# Side-chain changes in a minibinder against a Microbacterium SRPBCC family protein

The target was an SRPBCC family protein from Microbacterium.

Target sequence: MPTRTLRNEFTLPVPARAVFDHVRDPRSYVGLSPLVIAVSDIEPLDGGFRYRAVERVPIVGRWTYDNPLRITLFGDGDGPFVVHGGVASNGGVHVDYRYDIADEGAGCRVVDVVTLHTPFGLTRFAASRARAVQQGRPAVLARRLVGD

Starting binder: SDEEEAKRWYREEVGVEDEARLERAARAFLRLHRRKVFSEAAIMVSLYALAGERERAREHLRRFLEEQQ

In silico complex, binder last:
Amino acid sequence: MPTRTLRNEFTLPVPARAVFDHVRDPRSYVGLSPLVIAVSDIEPLDGGFRYRAVERVPIVGRWTYDNPLRITLFGDGDGPFVVHGGVASNGGVHVDYRYDIADEGAGCRVVDVVTLHTPFGLTRFAASRARAVQQGRPAVLARRLVGD
Amino acid sequence: SDEEEAKRWYREEVGVEDEARLERAARAFLRLHRRKVFSEAAIMVSLYALAGERERAREHLRRFLEEQQ
Repeated sequence: MPTRTLRNEFTLPVPARAVFDHVRDPRSYVGLSPLVIAVSDIEPLDGGFRYRAVERVPIVGRWTYDNPLRITLFGDGDGPFVVHGGVASNGGVHVDYRYDIADEGAGCRVVDVVTLHTPFGLTRFAASRARAVQQGRPAVLARRLVGD
Repeated sequence: SDEEEAKRWYREEVGVEDEARLERAARAFLRLHRRKVFSEAAIMVSLYALAGERERAREHLRRFLEEQQ
């Protein structure tokens, strides 16, 4: 199964713990990935959660499809922090994700790594979409955690 | 119309030429969409079309239409 790894690194003017507490909550992902519109069925696991999400994606002309996702999320650390897990979606695409979050000066540094596993022929498309989401995420986090 | 717009998408993005097949695809998709019913085959048609993999998209369309018989 083809794989592709994408990495983004950014800083935020908030403590690492603030970012950690936000991104280890399954509910934070609504709108953090622009297409994710709902999160449900949050079940505790050892060190984290298993849950479901829904992406609303355009699929034929102007029509959309609500794509179900099955997600695991784990949080660890007392500084530096790690948030990681997996996302399984229809069409045989799954994603392993990891945030490394550490204090830096008066703020924090975040390293965002995703590894895509795709069916043959879908890697370039899936990577392009995932990169766009990854590159947009710092601005969303800044609005949520810094701006009032 | 919705049907004509969906047929145009299948014609242009998947490369379907047969009018009867275009009608079946559009109607099946719109019925599922209206009822909020999931079809993995229909999703795969769209994913492969968006990826520029038309031959694979058409393969999944055949599966979709068989599913809807």

Nothing was measured at the bench, so all structures and effects on binding here are computed predictions.

## Candidate 1: Y48H

Y48H weakened the modelled interaction, and the starting design remained the incumbent. In binder helix 3, Tyr48 had hydrogen-bonded to the backbone of target Phe120 and rested against target Leu122. Histidine made no lasting contact, probably because it was too short to do either job. Binder Arg56 also lost its hydrogen bond to the target's Phe120 backbone and sat near target Arg124, a like charge.

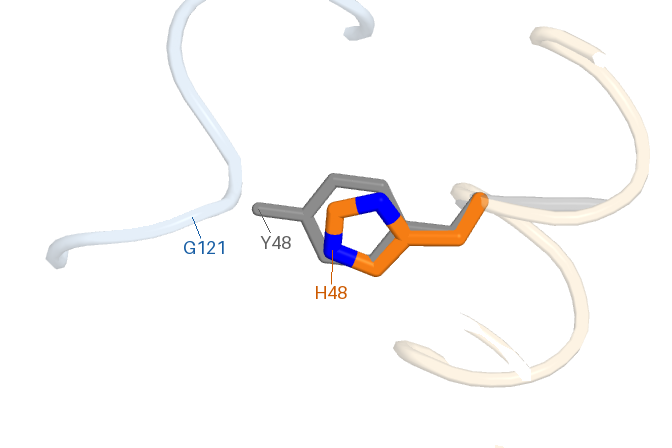
Y48H near target Gly121, with the old binder laid onto the new pose, the old side chain gray, the new one orange and target residues blue. Each close-up shows one of several predicted models, with close polar atoms joined by dashes; the text goes by what most predictions agree on, which may be fewer bonds.

## Candidate 2: A6S + L30T

This pair produced a large predicted loss. Binder Ala6 in helix 1 and Leu30 in helix 2 had both lain against target Trp63, and the candidate could not be docked with confidence. Putting hydroxyl groups beside a greasy indole ring may have been costly, though neither change was tried alone.

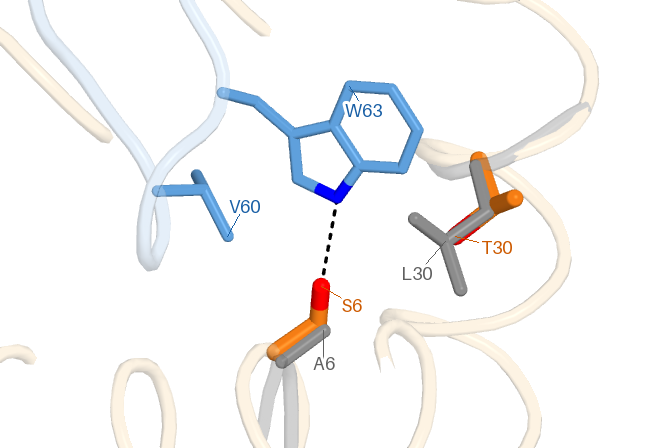
A6S + L30T with target Val60 and Trp63.

## Candidate 3: L30A + L50W

L30A + L50W underperformed the incumbent in silico. Binder Ala30 still touched target Trp63, although binder Glu5 no longer did. In helix 3, Leu50 had contacted target Phe125, and tryptophan kept that partner while reaching target Val57, Pro58 and Ile59. The wider reach did not rescue the pair. Thinner cover over target Trp63 or an awkward fit of the new indole could each have been responsible.

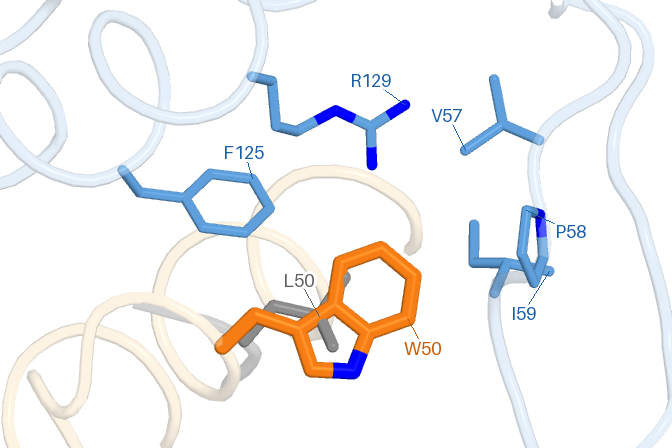
L50W with target Val57, Pro58, Ile59, Phe125 and Arg129.

## Candidate 4: F38L

With F38L the modelled interaction got stronger, and this candidate became the incumbent. Phe38, in the binder loop between helices 2 and 3, had leaned on target Tyr65 and Asn90. Leucine kept only Tyr65, and binder Arg56 lost its hydrogen bond to the backbone of target Phe120. These contacts did not explain the gain, though a smaller hydrophobic side chain may have settled more easily against the tyrosine.

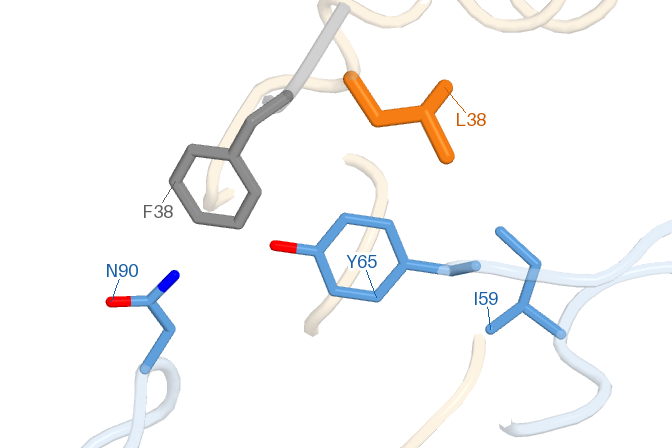
F38L with target Ile59, Tyr65 and Asn90.

## Candidate 5: F29L + L47V

These changes were predicted to be very harmful. Binder Phe29, in helix 2, had nestled against target Ile59, Val60 and Trp63, while Leu47 in helix 3 had met target Leu122. No reliable binding arrangement emerged for the candidate. Both replacements were hydrophobic but smaller, so they may have left gaps on separate parts of the target surface.

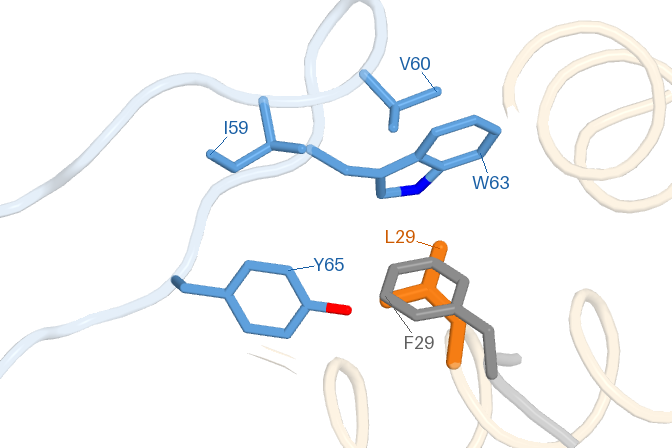
F29L with target Ile59, Val60, Trp63 and Tyr65.

## Candidate 6: A51F + R56E

A51F + R56E fell far behind the incumbent in silico. Binder Ala51 in helix 3 had sat against target Phe125, and Arg56 in helix 4 against target Phe120. The candidate's placement was too uncertain to read new contacts from. A phenyl ring may not have fitted where a methyl group had sufficed, but the simultaneous charge reversal could also have contributed.

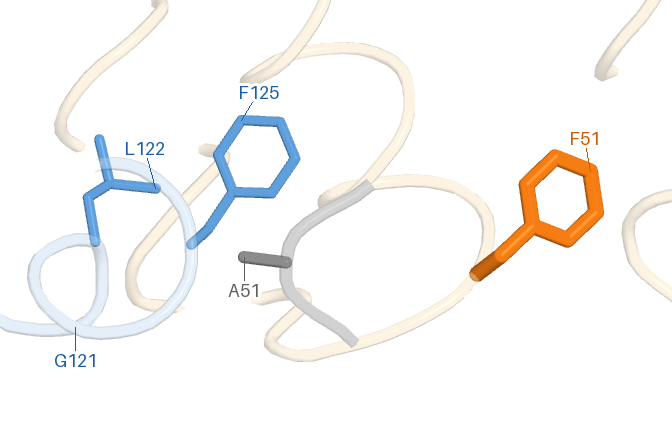
A51F with target Gly121, Leu122 and Phe125, the variant laid onto the earlier design's pose.

## Candidate 7: D2W

A large predicted loss followed D2W. At the start of binder helix 1, Asp2 had formed a salt bridge with target Arg62 and touched target Trp63. Tryptophan lay against both residues but could not pair with the arginine's charge. The extra nonpolar surface was apparently a poor substitute for the carboxylate.

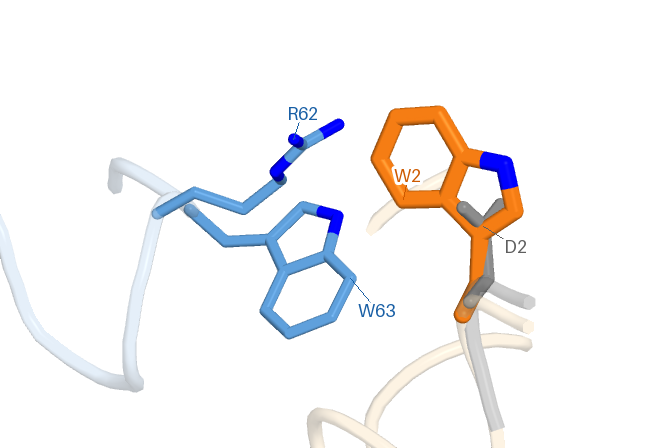
D2W with target Arg62 and Trp63.

## Candidate 8: A6V + R56I

A6V + R56I outperformed the incumbent in silico and replaced it, with F38L retained. Where binder Ala6 had reached only target Trp63, valine also reached target Val60. Binder Ile56 gave up the arginine's contact with target Phe120. In helix 1, binder Trp9 lost target Gly61, and binder Tyr10 now only grazed target Val60.

Better filling of the hydrophobic space beside position 6 was a plausible source of the gain, but the two changes were never separated.

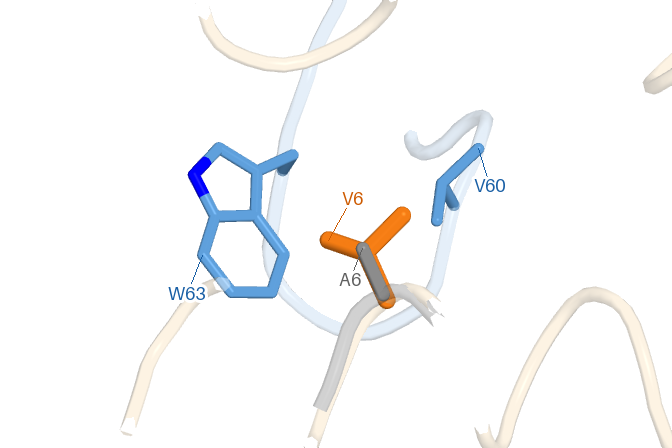
A6V with target Val60 and Trp63.

## Candidate 9: F29A

The modelled interaction became much weaker with F29A. Cutting binder Phe29 back to a methyl group removed the ring that had spanned target Ile59, Val60 and Trp63, and no dependable pose remained. As a single change, it showed how much the prediction relied on this side chain, presumably for filling the space between those residues.

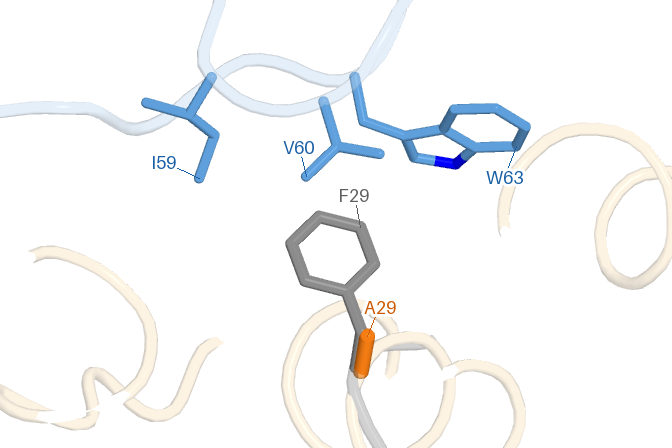
F29A with target Ile59, Val60 and Trp63, the variant laid onto the earlier design's pose.

## Candidate 10: Y10F + I43W

Together, Y10F + I43W gave a large predicted loss. Binder Tyr10 had only brushed target Val60, and phenylalanine made no persistent contact. In helix 3, Ile43 had rested on target Tyr65. Tryptophan there spread across target Val57, Ile59, Tyr65, Asn67 and Asn90, and hydrogen-bonded to the Asn90 backbone.

Meanwhile, binder Ser46 lost its hydrogen bond to the backbone of target Ile59. The indole may have displaced a well-seated arrangement, although a cost from Y10F could not be excluded.

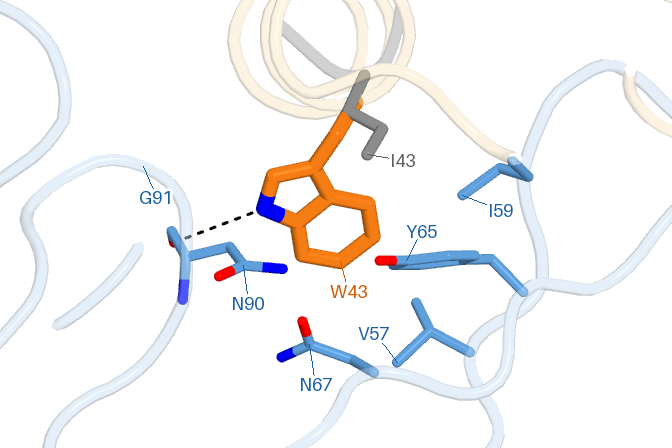
I43W with target Val57, Ile59, Tyr65, Asn67, Asn90 and Gly91.

## Candidate 11: V45A + I56L

This combination was predicted to be harmful. Binder position 45, in helix 3, had no stable contact with the target as either valine or alanine. Ile56 had none either, and leucine there only skimmed target Phe120. The interface offered little explanation, so the cost may have lain in the packing between the binder's own helices.

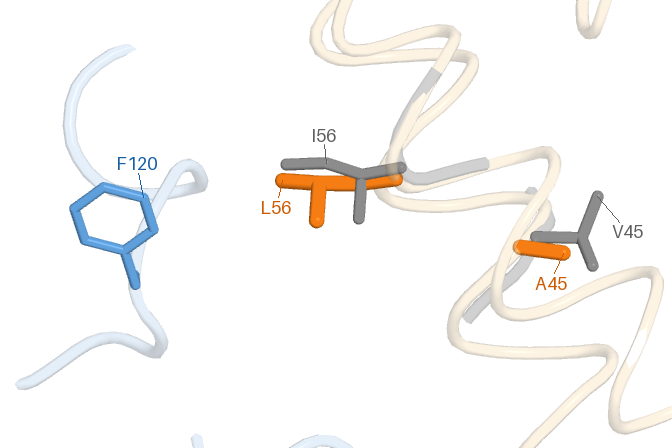
V45A + I56L with target Phe120.

## Candidate 12: V6Y

V6Y weakened the modelled interaction sharply. Tyrosine touched target Val60 and Trp63, just as binder Val6 had. Binder Tyr10 even regained its packing against target Val60, and binder Leu50 picked up target Ile59. These additions did not account for a loss. One possibility was that a site that accepted alanine and valine could hold an aromatic ring only under strain.

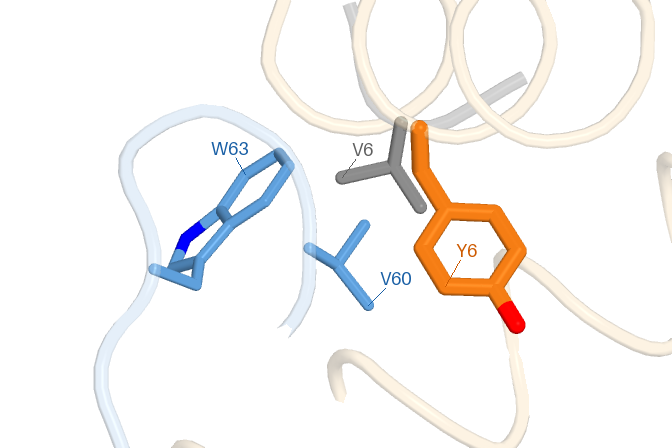
V6Y with target Val60 and Trp63.

## Candidate 13: F29R

Arginine in place of binder Phe29 was predicted to be very harmful. The ring's contacts with target Ile59, Val60 and Trp63 vanished, leaving only a glancing touch on target Thr64. Binder His33 also lost its hydrogen bond to that threonine's backbone. Taken with F29A, this suggested that the site needed broad nonpolar surface, which a long charged side chain could not supply.

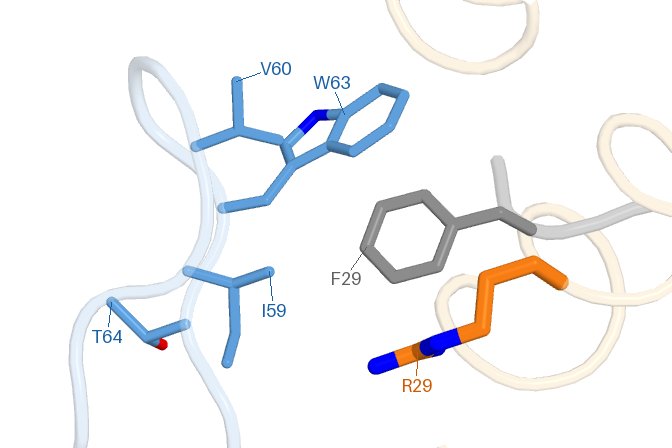
F29R with target Ile59, Val60, Trp63 and Thr64.

## Candidate 14: D2L

D2L badly underperformed the incumbent in silico. Leucine could not reproduce the salt bridge from binder Asp2 to target Arg62, and the complex had no trustworthy pose. Hydrophobic replacements of quite different sizes had now both fared poorly, pointing to the lost negative charge. Aspartate also tends to stabilize the start of a helix, which may have mattered too.

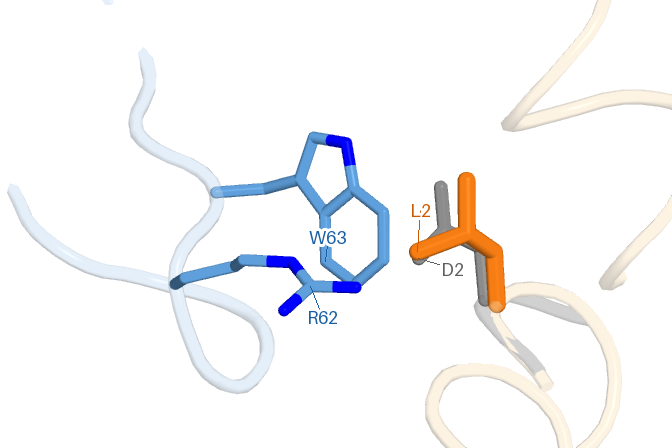
D2L with target Arg62 and Trp63.

## Candidate 15: E5R

Reversing a charge with E5R brought a large predicted loss. Binder Glu5, about one helical turn from Asp2, had also formed a salt bridge with target Arg62. The new arginine kept the contact with target Trp63 but placed a positive charge close to Arg62. Trading attraction for repulsion was the likely cause.

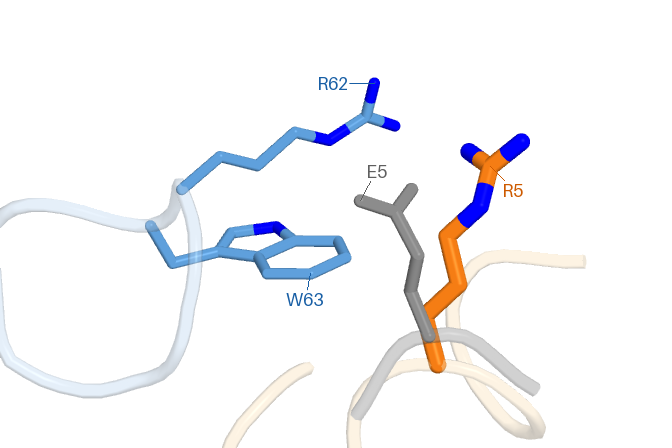
E5R with target Arg62 and Trp63.

## Candidate 16: E5T + M44E

The modelled interaction got weaker with E5T + M44E, and the incumbent stayed. Binder Thr5 still touched target Trp63 but made no salt bridge to target Arg62. In helix 3, Met44 had lightly touched target Gly91 and Leu122, whereas glutamate made no steady contact. The drop was smaller than with E5R, consistent with a neutral residue costing less than a repulsive one, though the share due to M44E was unknown.

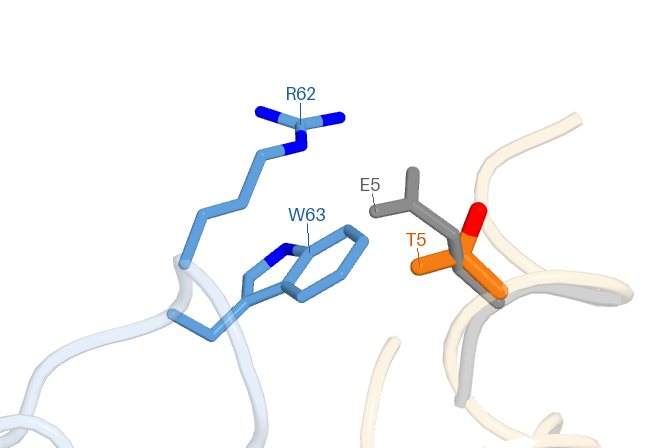
E5T with target Arg62 and Trp63.

## The final design

The best design was candidate 8, which carried A6V + F38L + R56I. It far outperformed the starting binder in silico, and its interface was predicted with confidence.

Final binder: SDEEEVKRWYREEVGVEDEARLERAARAFLRLHRRKVLSEAAIMVSLYALAGEREIAREHLRRFLEEQQ

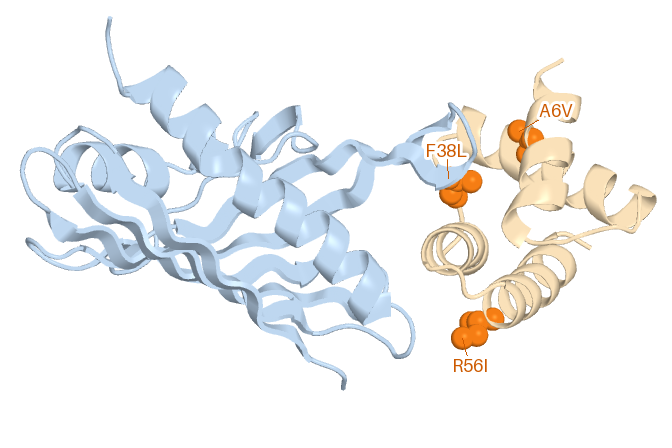
The whole final complex, with the target pale blue, the binder pale orange and the side chains that differ from the start as orange spheres.

## What this target wants from a binder

The predictions favored close hydrophobic cover over target Ile59, Val60 and Trp63. Binder Phe29 spanned that patch, supported by Val6, Trp9, Leu30 and His33. Position 29 did best with its aromatic ring, and position 6 with a compact nonpolar side chain. Beside the patch, target Arg62 favored acidic partners at binder positions 2 and 5.

Target Tyr65 was best served by medium aliphatic side chains, binder Leu38 and Ile43, and target Phe125 by binder Leu50 and Ala51. Binder Tyr48 covered target Gly121 and Leu122 and hydrogen-bonded to the backbone of target Phe120. Binder His33 and Ser46 bonded to the backbones of target Thr64 and Ile59, respectively, though neither was varied.

The predictions argued against shrinking or charging binder Phe29, swapping Tyr48 for histidine, and removing or reversing the negative charges facing target Arg62. They also disfavored extra bulk: every candidate that introduced a large aromatic at binder position 2, 6, 43, 50 or 51 lost ground, although the last three were tried only alongside another change. Reaching more of the target did not by itself improve predicted binding.